# Editing a nanobody against a DUF6504 domain-containing protein

The target is a DUF6504 domain-containing protein from Actinomycetota.

Target sequence (possibly a single domain): MVTLIEEPVDVSAVFRGGRLRPTAFLWRGRRYDIRRVLGTYRLLKGRYLELHYSVMSDNPEVYELRFSTEGMSWSLVRVHSEG

Starting nanobody, numbered sequentially along the chain: EVQLVESGGGLVQAGGSLRLSCAASGRTFSRYNMGWFRQAPGKERTFVARILAIRGITYYADSVKGRFTISRDNAKNTVYLQMNSLKPEDTAIYYCAAYDPENLDDYPEYWGQGTQVTVSS

Predicted complex (target, then binder):
Amino acid sequence: MVTLIEEPVDVSAVFRGGRLRPTAFLWRGRRYDIRRVLGTYRLLKGRYLELHYSVMSDNPEVYELRFSTEGMSWSLVRVHSEG
Amino acid sequence: EVQLVESGGGLVQAGGSLRLSCAASGRTFSRYNMGWFRQAPGKERTFVARILAIRGITYYADSVKGRFTISRDNAKNTVYLQMNSLKPEDTAIYYCAAYDPENLDDYPEYWGQGTQVTVSS
């Protein structure tokens, strides 16, 4: 099941080897430590780059985070749940 | 090291369908995120679709959503791209790609040779 969220979130991230990597996010008052990054991709939106991260925390949900270079801001785009 | 070989390209009329296959050999296929990219003449290679190794989660470029479906068969070490409702603007060389599971880089590490898809009106 896929749930569209599209909400801003606060993200802790590091730069490692010149690449931005999220480490945790805050969503609706709850902290989600990122245990695994399952995949990343880039999307060009107009002249601005979006960086997408599919991540898992301590539960079976997969969270898609987006970093927009237009606003230098993070959002939770969608959540993938097992049925 | 992974080697990727695409097949299934060809000439098709607009509105038609094609199914591309990508056979992977070498290392453990089931750990790789896989993707399809395409390159039209004189343009840069662009993203089409991606399927994750875990949970088979799929992503599509906006231009192909609803028309293209990526899938994988780990038993056959194969990834597929089902292309329906084809348009002339889908004409391109289509490349299979694999993302290194040990590298968190969002750039594919391994690429196939490509297969030509030509959609005529």

All structures and binding outcomes described here are computed, not measured.

## 1. L52H and R55K

Both edits fall in the binder's CDR2. Leu52 only grazes target Leu38 and Ser54, while Arg55 hydrogen-bonds to the backbone of target Pro60 and Ser81 and forms a salt bridge with Glu82.

On a first pass, the pair is predicted to hurt binding, and the starting design remains the reference. The variant cannot be placed reliably on the target. Lysine keeps the positive charge, so the polar ring of histidine is a plausible culprit, but the edits are not tested separately.

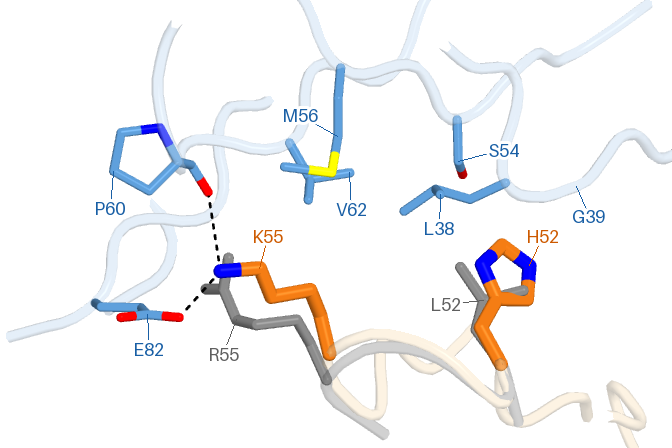
L52H and R55K near target Leu38, Ser54, Pro60 and Glu82, with old side chains gray, new ones orange and target residues blue. Here and below, any dashes link polar atoms that lie close in one sampled model; the description keeps to bonds found in a majority of the models.

## 2. R50K and L52V

In CDR2, binder Arg50 rests against target Tyr41, and Leu52 lies at the edge of contact with target Leu38 and Ser54.

The variant's engagement with the target likely fades, and neither edit is kept. No dependable binding pose emerges. The shorter, β-branched valine may support the loop less well than leucine, although a contribution from lysine cannot be excluded.

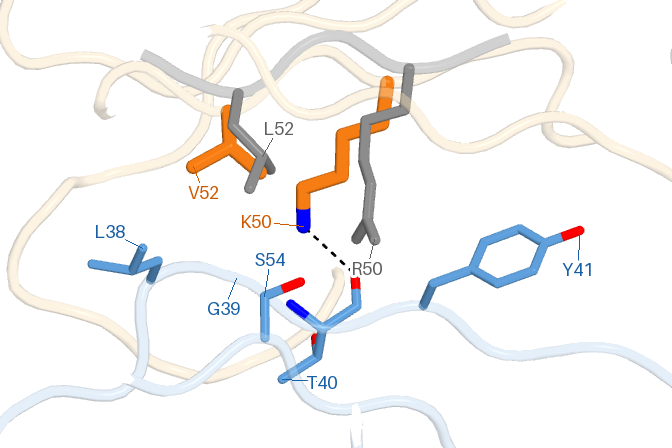
R50K and L52V near target Leu38, Tyr41 and Ser54.

## 3. Y99W

Binder Tyr99, in CDR3, has no persistent contact with the target.

With tryptophan here, the binder is predicted to bind about as tightly as the reference, which stands. Trp99 also stays clear of the target. Elsewhere, binder Leu52 settles against target Leu38 and binder Arg55 against target Val62, while binder Asp105 loses its packing with target Arg19. The larger ring appears to be tolerated because this position is not engaged in the current pose.

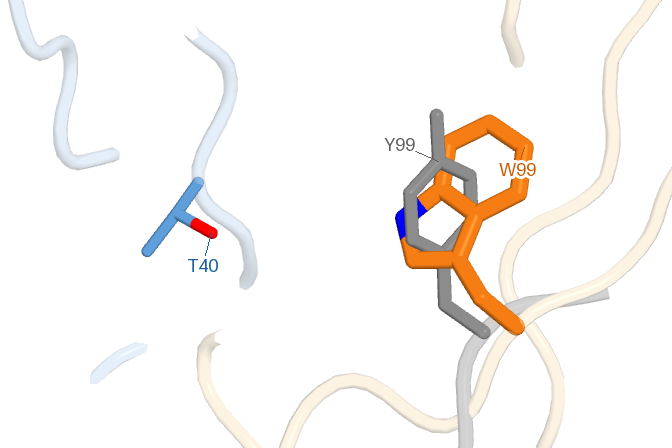
Y99W beside target Thr40.

## 4. I57L and D106S

Binder Ile57, in CDR2, packs against target Val62 and His80. Binder Asp106, in CDR3, lies against target Tyr41 and Arg42 and forms a salt bridge with the latter.

These edits look neutral for predicted binding and are not carried forward. Leu57 keeps the partners that isoleucine had. Ser106 preserves the packing, hydrogen-bonds to both the side chain and backbone of target Arg42, and bonds to target Thr40 through its own backbone. These hydrogen bonds may compensate for the lost charge pair.

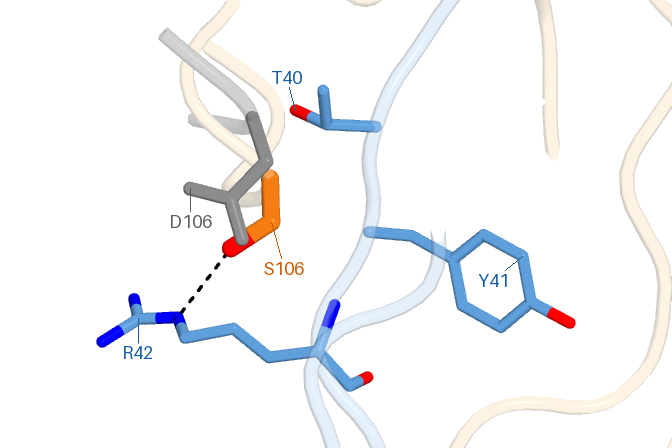
D106S with target Thr40, Tyr41 and Arg42.

## 5. R55K and D106T

Each edit replaces a salt-bridging residue of the binder. Arg55 pairs with target Glu82 and bonds to the backbone of Pro60 and Ser81, and Asp106 pairs with target Arg42 beside Tyr41.

Engagement with the target likely remains steady, so the reference is unchanged. Lys55 retains the Glu82 salt bridge and the Pro60 bond, gives up Ser81, and packs against target Met56 and Val62. Thr106 contacts target Thr40, Tyr41 and Arg42, hydrogen-bonding to the arginine. Lysine thus seems an adequate substitute at position 55, which points toward L52H as the liability in round 1.

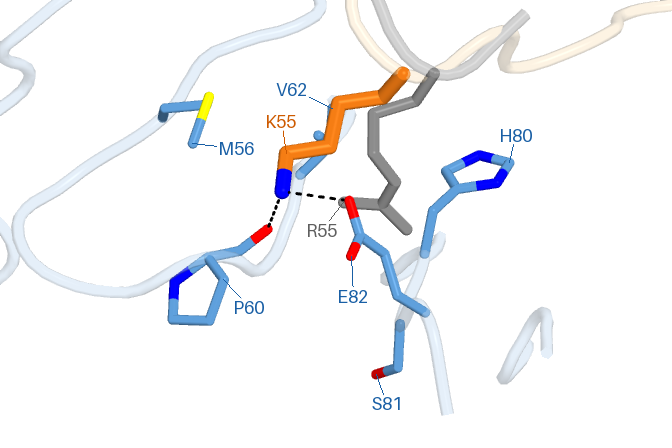
R55K among target Met56, Pro60, Val62, Ser81 and Glu82.

## 6. D106W

A large aromatic residue replaces binder Asp106, which packs against target Tyr41 and forms the salt bridge with Arg42.

The variant is expected to bind much as the reference does, and the edit is set aside. Trp106 spreads across target Thr40, Tyr41, Arg42, Leu51 and Tyr53. The backbones of binder Leu104 and Asp105 gain hydrogen bonds to target Arg19 and Thr40, respectively, though Asp105 no longer packs against Arg19. The broader contact may merely repay the lost salt bridge; touching more of the target is not necessarily an advantage.

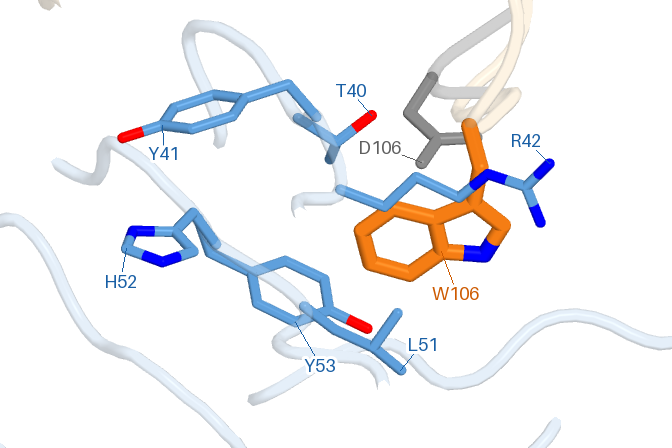
D106W with target Thr40, Tyr41, Arg42, Leu51 and Tyr53.

## 7. L104F and D106L

In CDR3, binder Leu104 touches target Val37, and Asp106 contacts target Tyr41 and Arg42.

In the prediction, this pair hurts binding, and it is dropped. The model finds no convincing arrangement of the complex. Since position 106 has accepted serine, threonine and tryptophan, losing its charge is an unlikely explanation by itself. Phenylalanine may crowd the site by target Val37, or leucine, whose side chain cannot hydrogen-bond, may suit target Arg42 poorly.

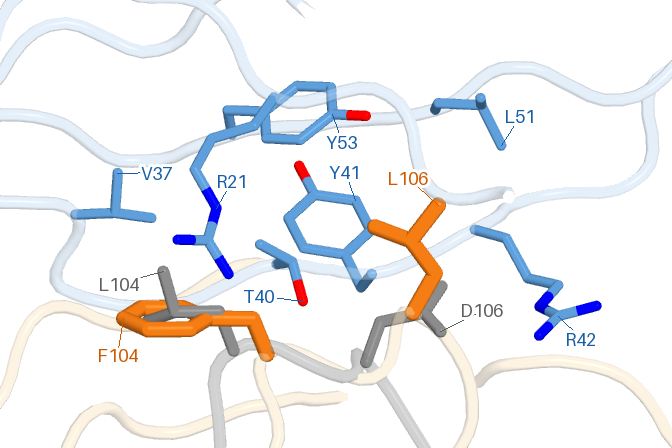
L104F and D106L near target Val37, Thr40, Tyr41 and Arg42.

## 8. R55P and Y59H

Binder Arg55 links CDR2 to target Pro60, Ser81 and Glu82. In the same loop, Tyr59 packs against target Tyr41 and Glu64 and hydrogen-bonds to Ser54.

The variant's hold on the target likely weakens, and the reference is retained. Its pose is too uncertain for contacts to be assigned. Proline removes the positive charge and restricts the backbone, while histidine has less reach than tyrosine, so either edit could be responsible.

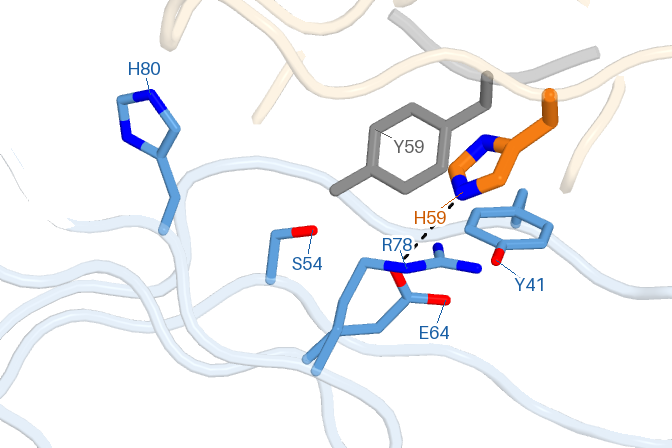
Y59H near target Tyr41, Ser54, Glu64, Arg78 and His80.

## 9. L52T and R55Y

These edits replace binder Leu52, which brushes target Leu38 and Ser54, and binder Arg55, the partner of target Glu82.

The resulting binder is predicted to bind more loosely and is not pursued. Its position on the target is unresolved. Tyrosine cannot form the salt bridge, and threonine puts a small polar group in place of a hydrophobic one. Every replacement of Leu52 so far has fared poorly, suggesting a role in shaping CDR2, although each came with a second edit.

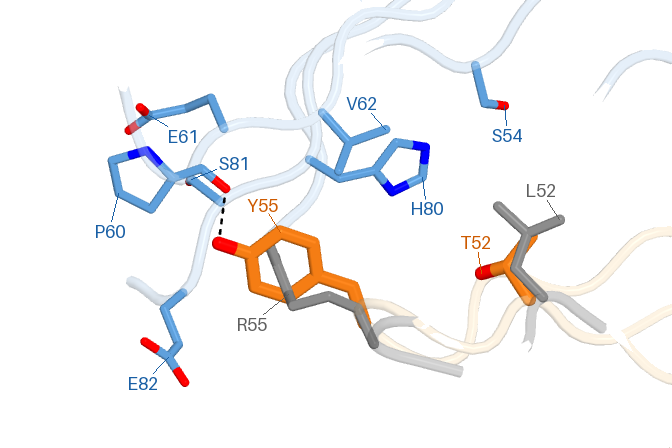
L52T and R55Y near target Ser54, Pro60, Val62 and Glu82.

## 10. I54F

Binder Ile54, in CDR2, packs against target Leu38.

The edit is predicted to help binding greatly, and this variant becomes the reference. Phe54 keeps Leu38 and also reaches target Met56 and Val62. These strand residues form a hydrophobic patch that the flat ring probably covers more fully than isoleucine can. Contacts around target Tyr41 also shift: it gains a hydrogen bond from binder Asn33 and packing from binder Tyr99, while binder Tyr59 leaves it and touches target Arg78.

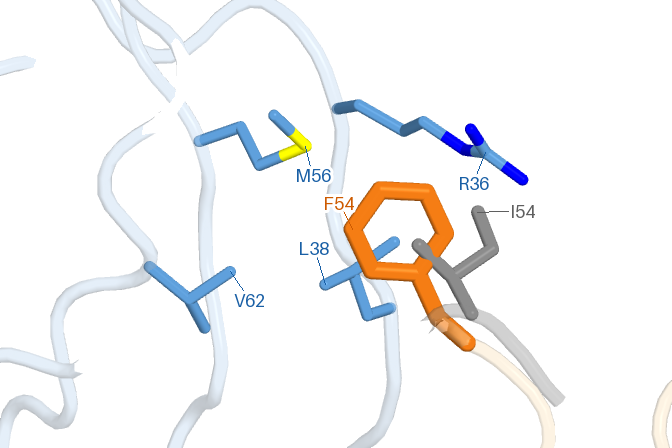
I54F with target Arg36, Leu38, Met56 and Val62.

## 11. R50A and D105Y

Binder Arg50 lies against target Tyr41. In CDR3, binder Asp105 forms a salt bridge with target Arg19 and bonds to Thr40 through its backbone.

Engagement likely intensifies, and both edits join I54F in the new reference. Ala50 makes no lasting contact. Tyr105 packs against target Arg19, keeps the Thr40 bond and adds a hydrogen bond to Arg42. Binder Tyr59 returns to target Tyr41 as the Asn33 bond to it disappears. Binder Leu104 packs against target Val37, and the backbone of binder Asn103 bonds to target Arg21.

An aromatic ring can lie favorably along an arginine, and removing Arg50 may relieve crowding or repulsion near this arginine-rich surface. The two contributions cannot be separated here.

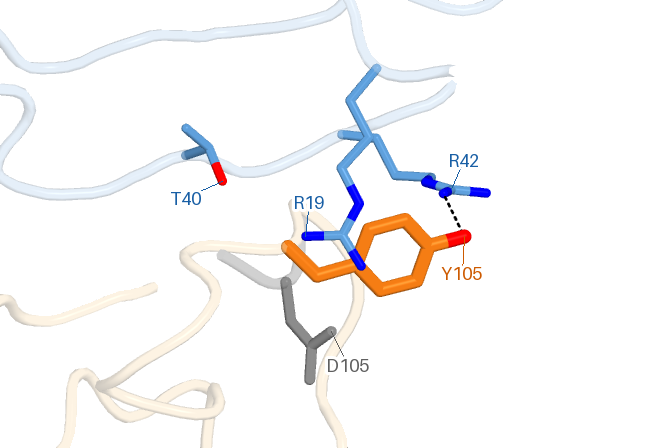
D105Y with target Arg19, Thr40 and Arg42.

## 12. Y99W

This edit is now made in a reference where binder Tyr99 packs against target Tyr41.

The variant is predicted to bind far more loosely, so tyrosine stays. Trp99 only skims target Thr40. Backbone hydrogen bonds are lost from binder Asn103 to target Arg21 and from binder Leu104 and Asp106 to target Thr40. The bulkier ring probably displaces a CDR3 that now fits more closely than it did in round 3, showing that tolerance of an edit can depend on the surrounding design.

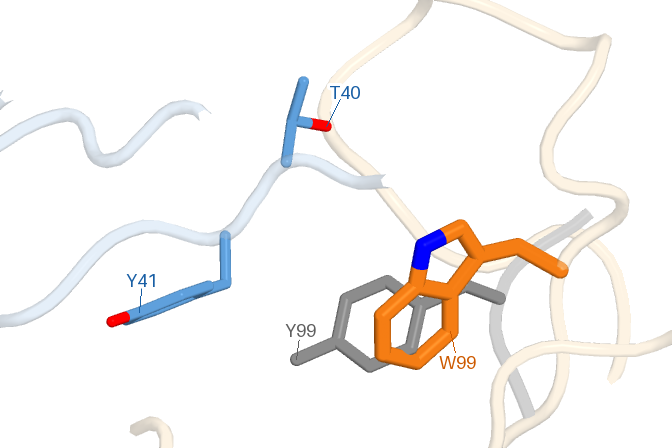
Y99W beside target Thr40 and Tyr41.

## 13. I57P

Binder Ile57 sits against target Val62 and His80.

Proline is predicted to hurt binding severely and is not adopted. Pro57 touches the same residues, and binder Leu52 gains contact with target Leu38. However, binder Phe54 loses target Val62, and the bond from binder Asn103 to target Arg21 disappears. Because leucine appeared acceptable here in round 4, the likely cause is proline's constrained backbone, which may bend CDR2 and unseat Phe54.

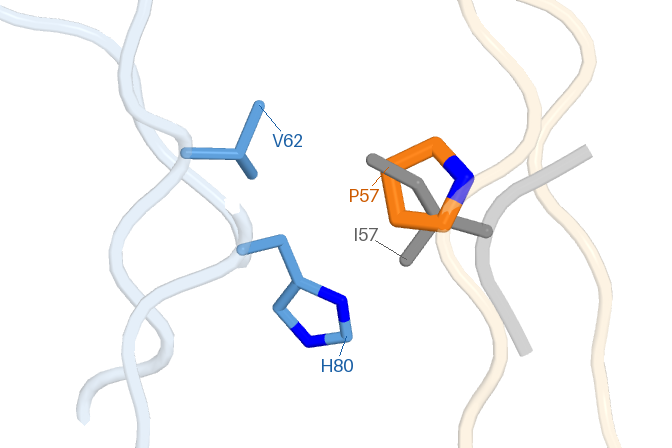
I57P with target Val62 and His80.

## 14. Y107E and E109K

In CDR3, binder Tyr107 packs against target Arg42, whereas Glu109 has no stable target contact.

The variant's engagement likely strengthens, and it becomes the reference. Glu107 still lies against Arg42, and Lys109 remains off the interface. Binder Tyr105 gains packing with target Arg21, Val37 and Thr40. Binder Tyr99 and Leu104 lose their packing with target Tyr41 and Val37, respectively, and the bond from binder Asn103 to target Arg21 is lost.

Glutamate may complement the positive charge of Arg42, though no salt bridge is seen, or the pair may reshape the loop to seat Tyr105 better. Neither edit can be credited alone.

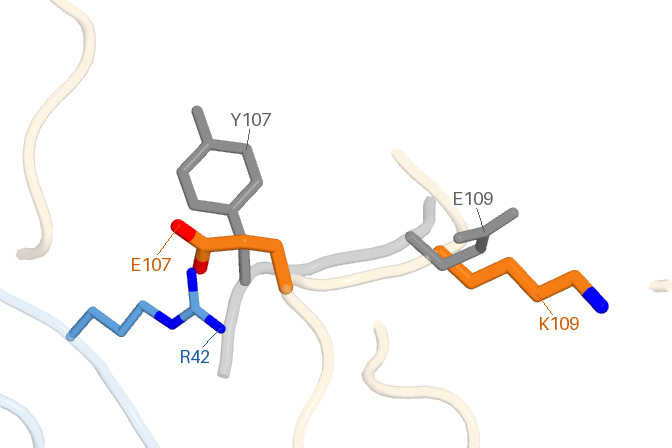
Y107E and E109K with target Arg42.

## 15. Y99N

In the current reference, binder Tyr99 makes only glancing contact with target Thr40 and Tyr41.

With asparagine, the binder is expected to bind much more weakly, and the edit is discarded. Asn99 has no steady partner on the target. Binder Asp106 gains packing with target Arg42, but binder Tyr105 loses target Arg21 and Val37, and binder Leu104 loses its backbone bond to target Thr40. Together with round 12, this suggests that Tyr99 braces the edited CDR3, a role for which neither the larger nor the smaller replacement fits.

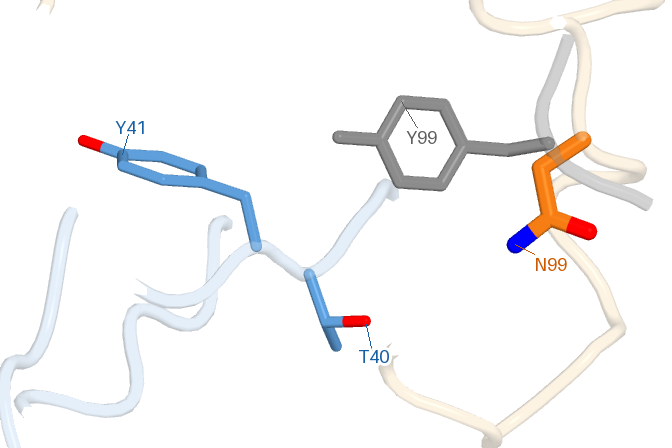
Y99N beside target Thr40 and Tyr41.

## 16. Y105I

Binder Tyr105 packs against target Arg19, Arg21, Val37, Thr40 and Tyr53, and its backbone hydrogen-bonds to Arg42.

The edit is predicted to hurt binding, and the reference stands. Ile105 retains only Arg19. Binder Asp106 settles against target Thr40, Tyr41 and Arg42, but binder Leu104 loses its bond to Thr40 and binder Tyr59 its packing with target Ser54. Hydrophobicity alone seems insufficient: the short, branched side chain probably cannot span the surface that the ring covers.

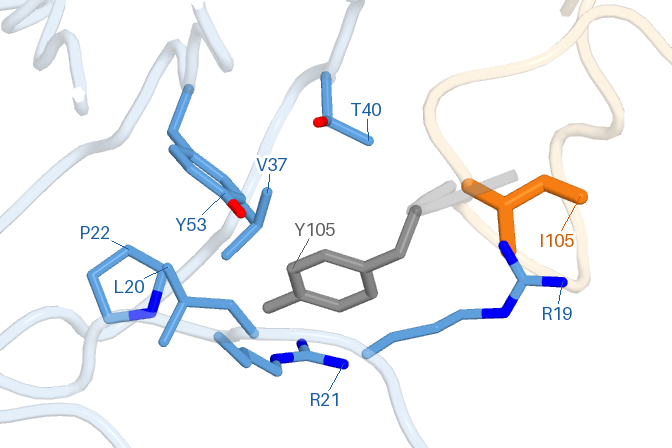
Y105I with target Arg19, Arg21, Val37, Thr40 and Tyr53.

## The final design and what the target favors

The best design is the round 14 variant, carrying R50A, I54F, D105Y, Y107E and E109K. It is predicted to bind far better than the starting nanobody, with a confidently modelled interface.

Final sequence: EVQLVESGGGLVQAGGSLRLSCAASGRTFSRYNMGWFRQAPGKERTFVAAILAFRGITYYADSVKGRFTISRDNAKNTVYLQMNSLKPEDTAIYYCAAYDPENLYDEPKYWGQGTQVTVSS

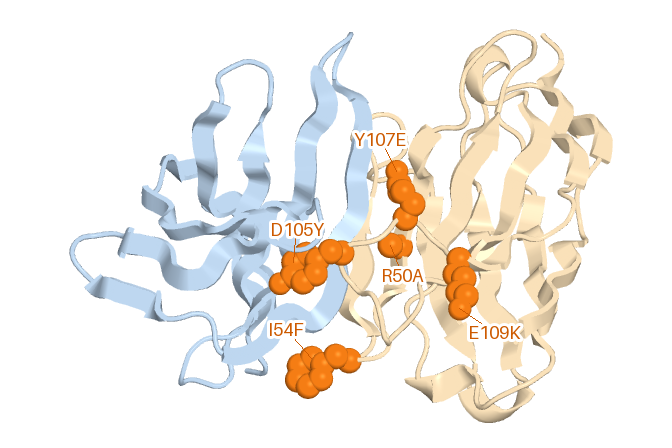
The final complex, with the target pale blue, the binder pale orange and side chains that differ from the start as orange spheres.

The predictions favor an aromatic residue in each of CDR2 and CDR3, lying across the target's strands. Binder Phe54 covers target Leu38, Met56 and Val62 and reaches Arg36, while binder Tyr105 spans target Arg19, Arg21, Val37, Thr40 and Tyr53.

Around these, the predictions favor a positive residue at binder position 55 for target Glu82, an aliphatic one at 57 for target Val62 and His80, and tyrosine at 59 for target Tyr41, Ser54 and Glu64. Binder Asn33 bonds to the backbone of target Leu38, and the CDR3 backbone bonds to target Thr40 and Arg42. The binder's framework adds Phe47 against target Tyr41 and Leu43, and Asp62 paired with target Lys45, although binder Lys65 sits near the like-charged target Arg78.

Alanine at binder position 50 and the Glu107–Lys109 pair belong to favored combinations, but their individual value is unknown. Binder Asp106 ends up paired with target Arg19, though this position accepted several replacements in the starting design.

The predictions argue against proline at binder position 57, isoleucine at 105, and replacing Tyr99 once CDR3 is closely seated. On the weaker evidence of paired edits, they also discourage changing Leu52, Tyr59 or Leu104, or removing the charge at 55. Residues that scarcely touch this target may still hold the binding loops in shape.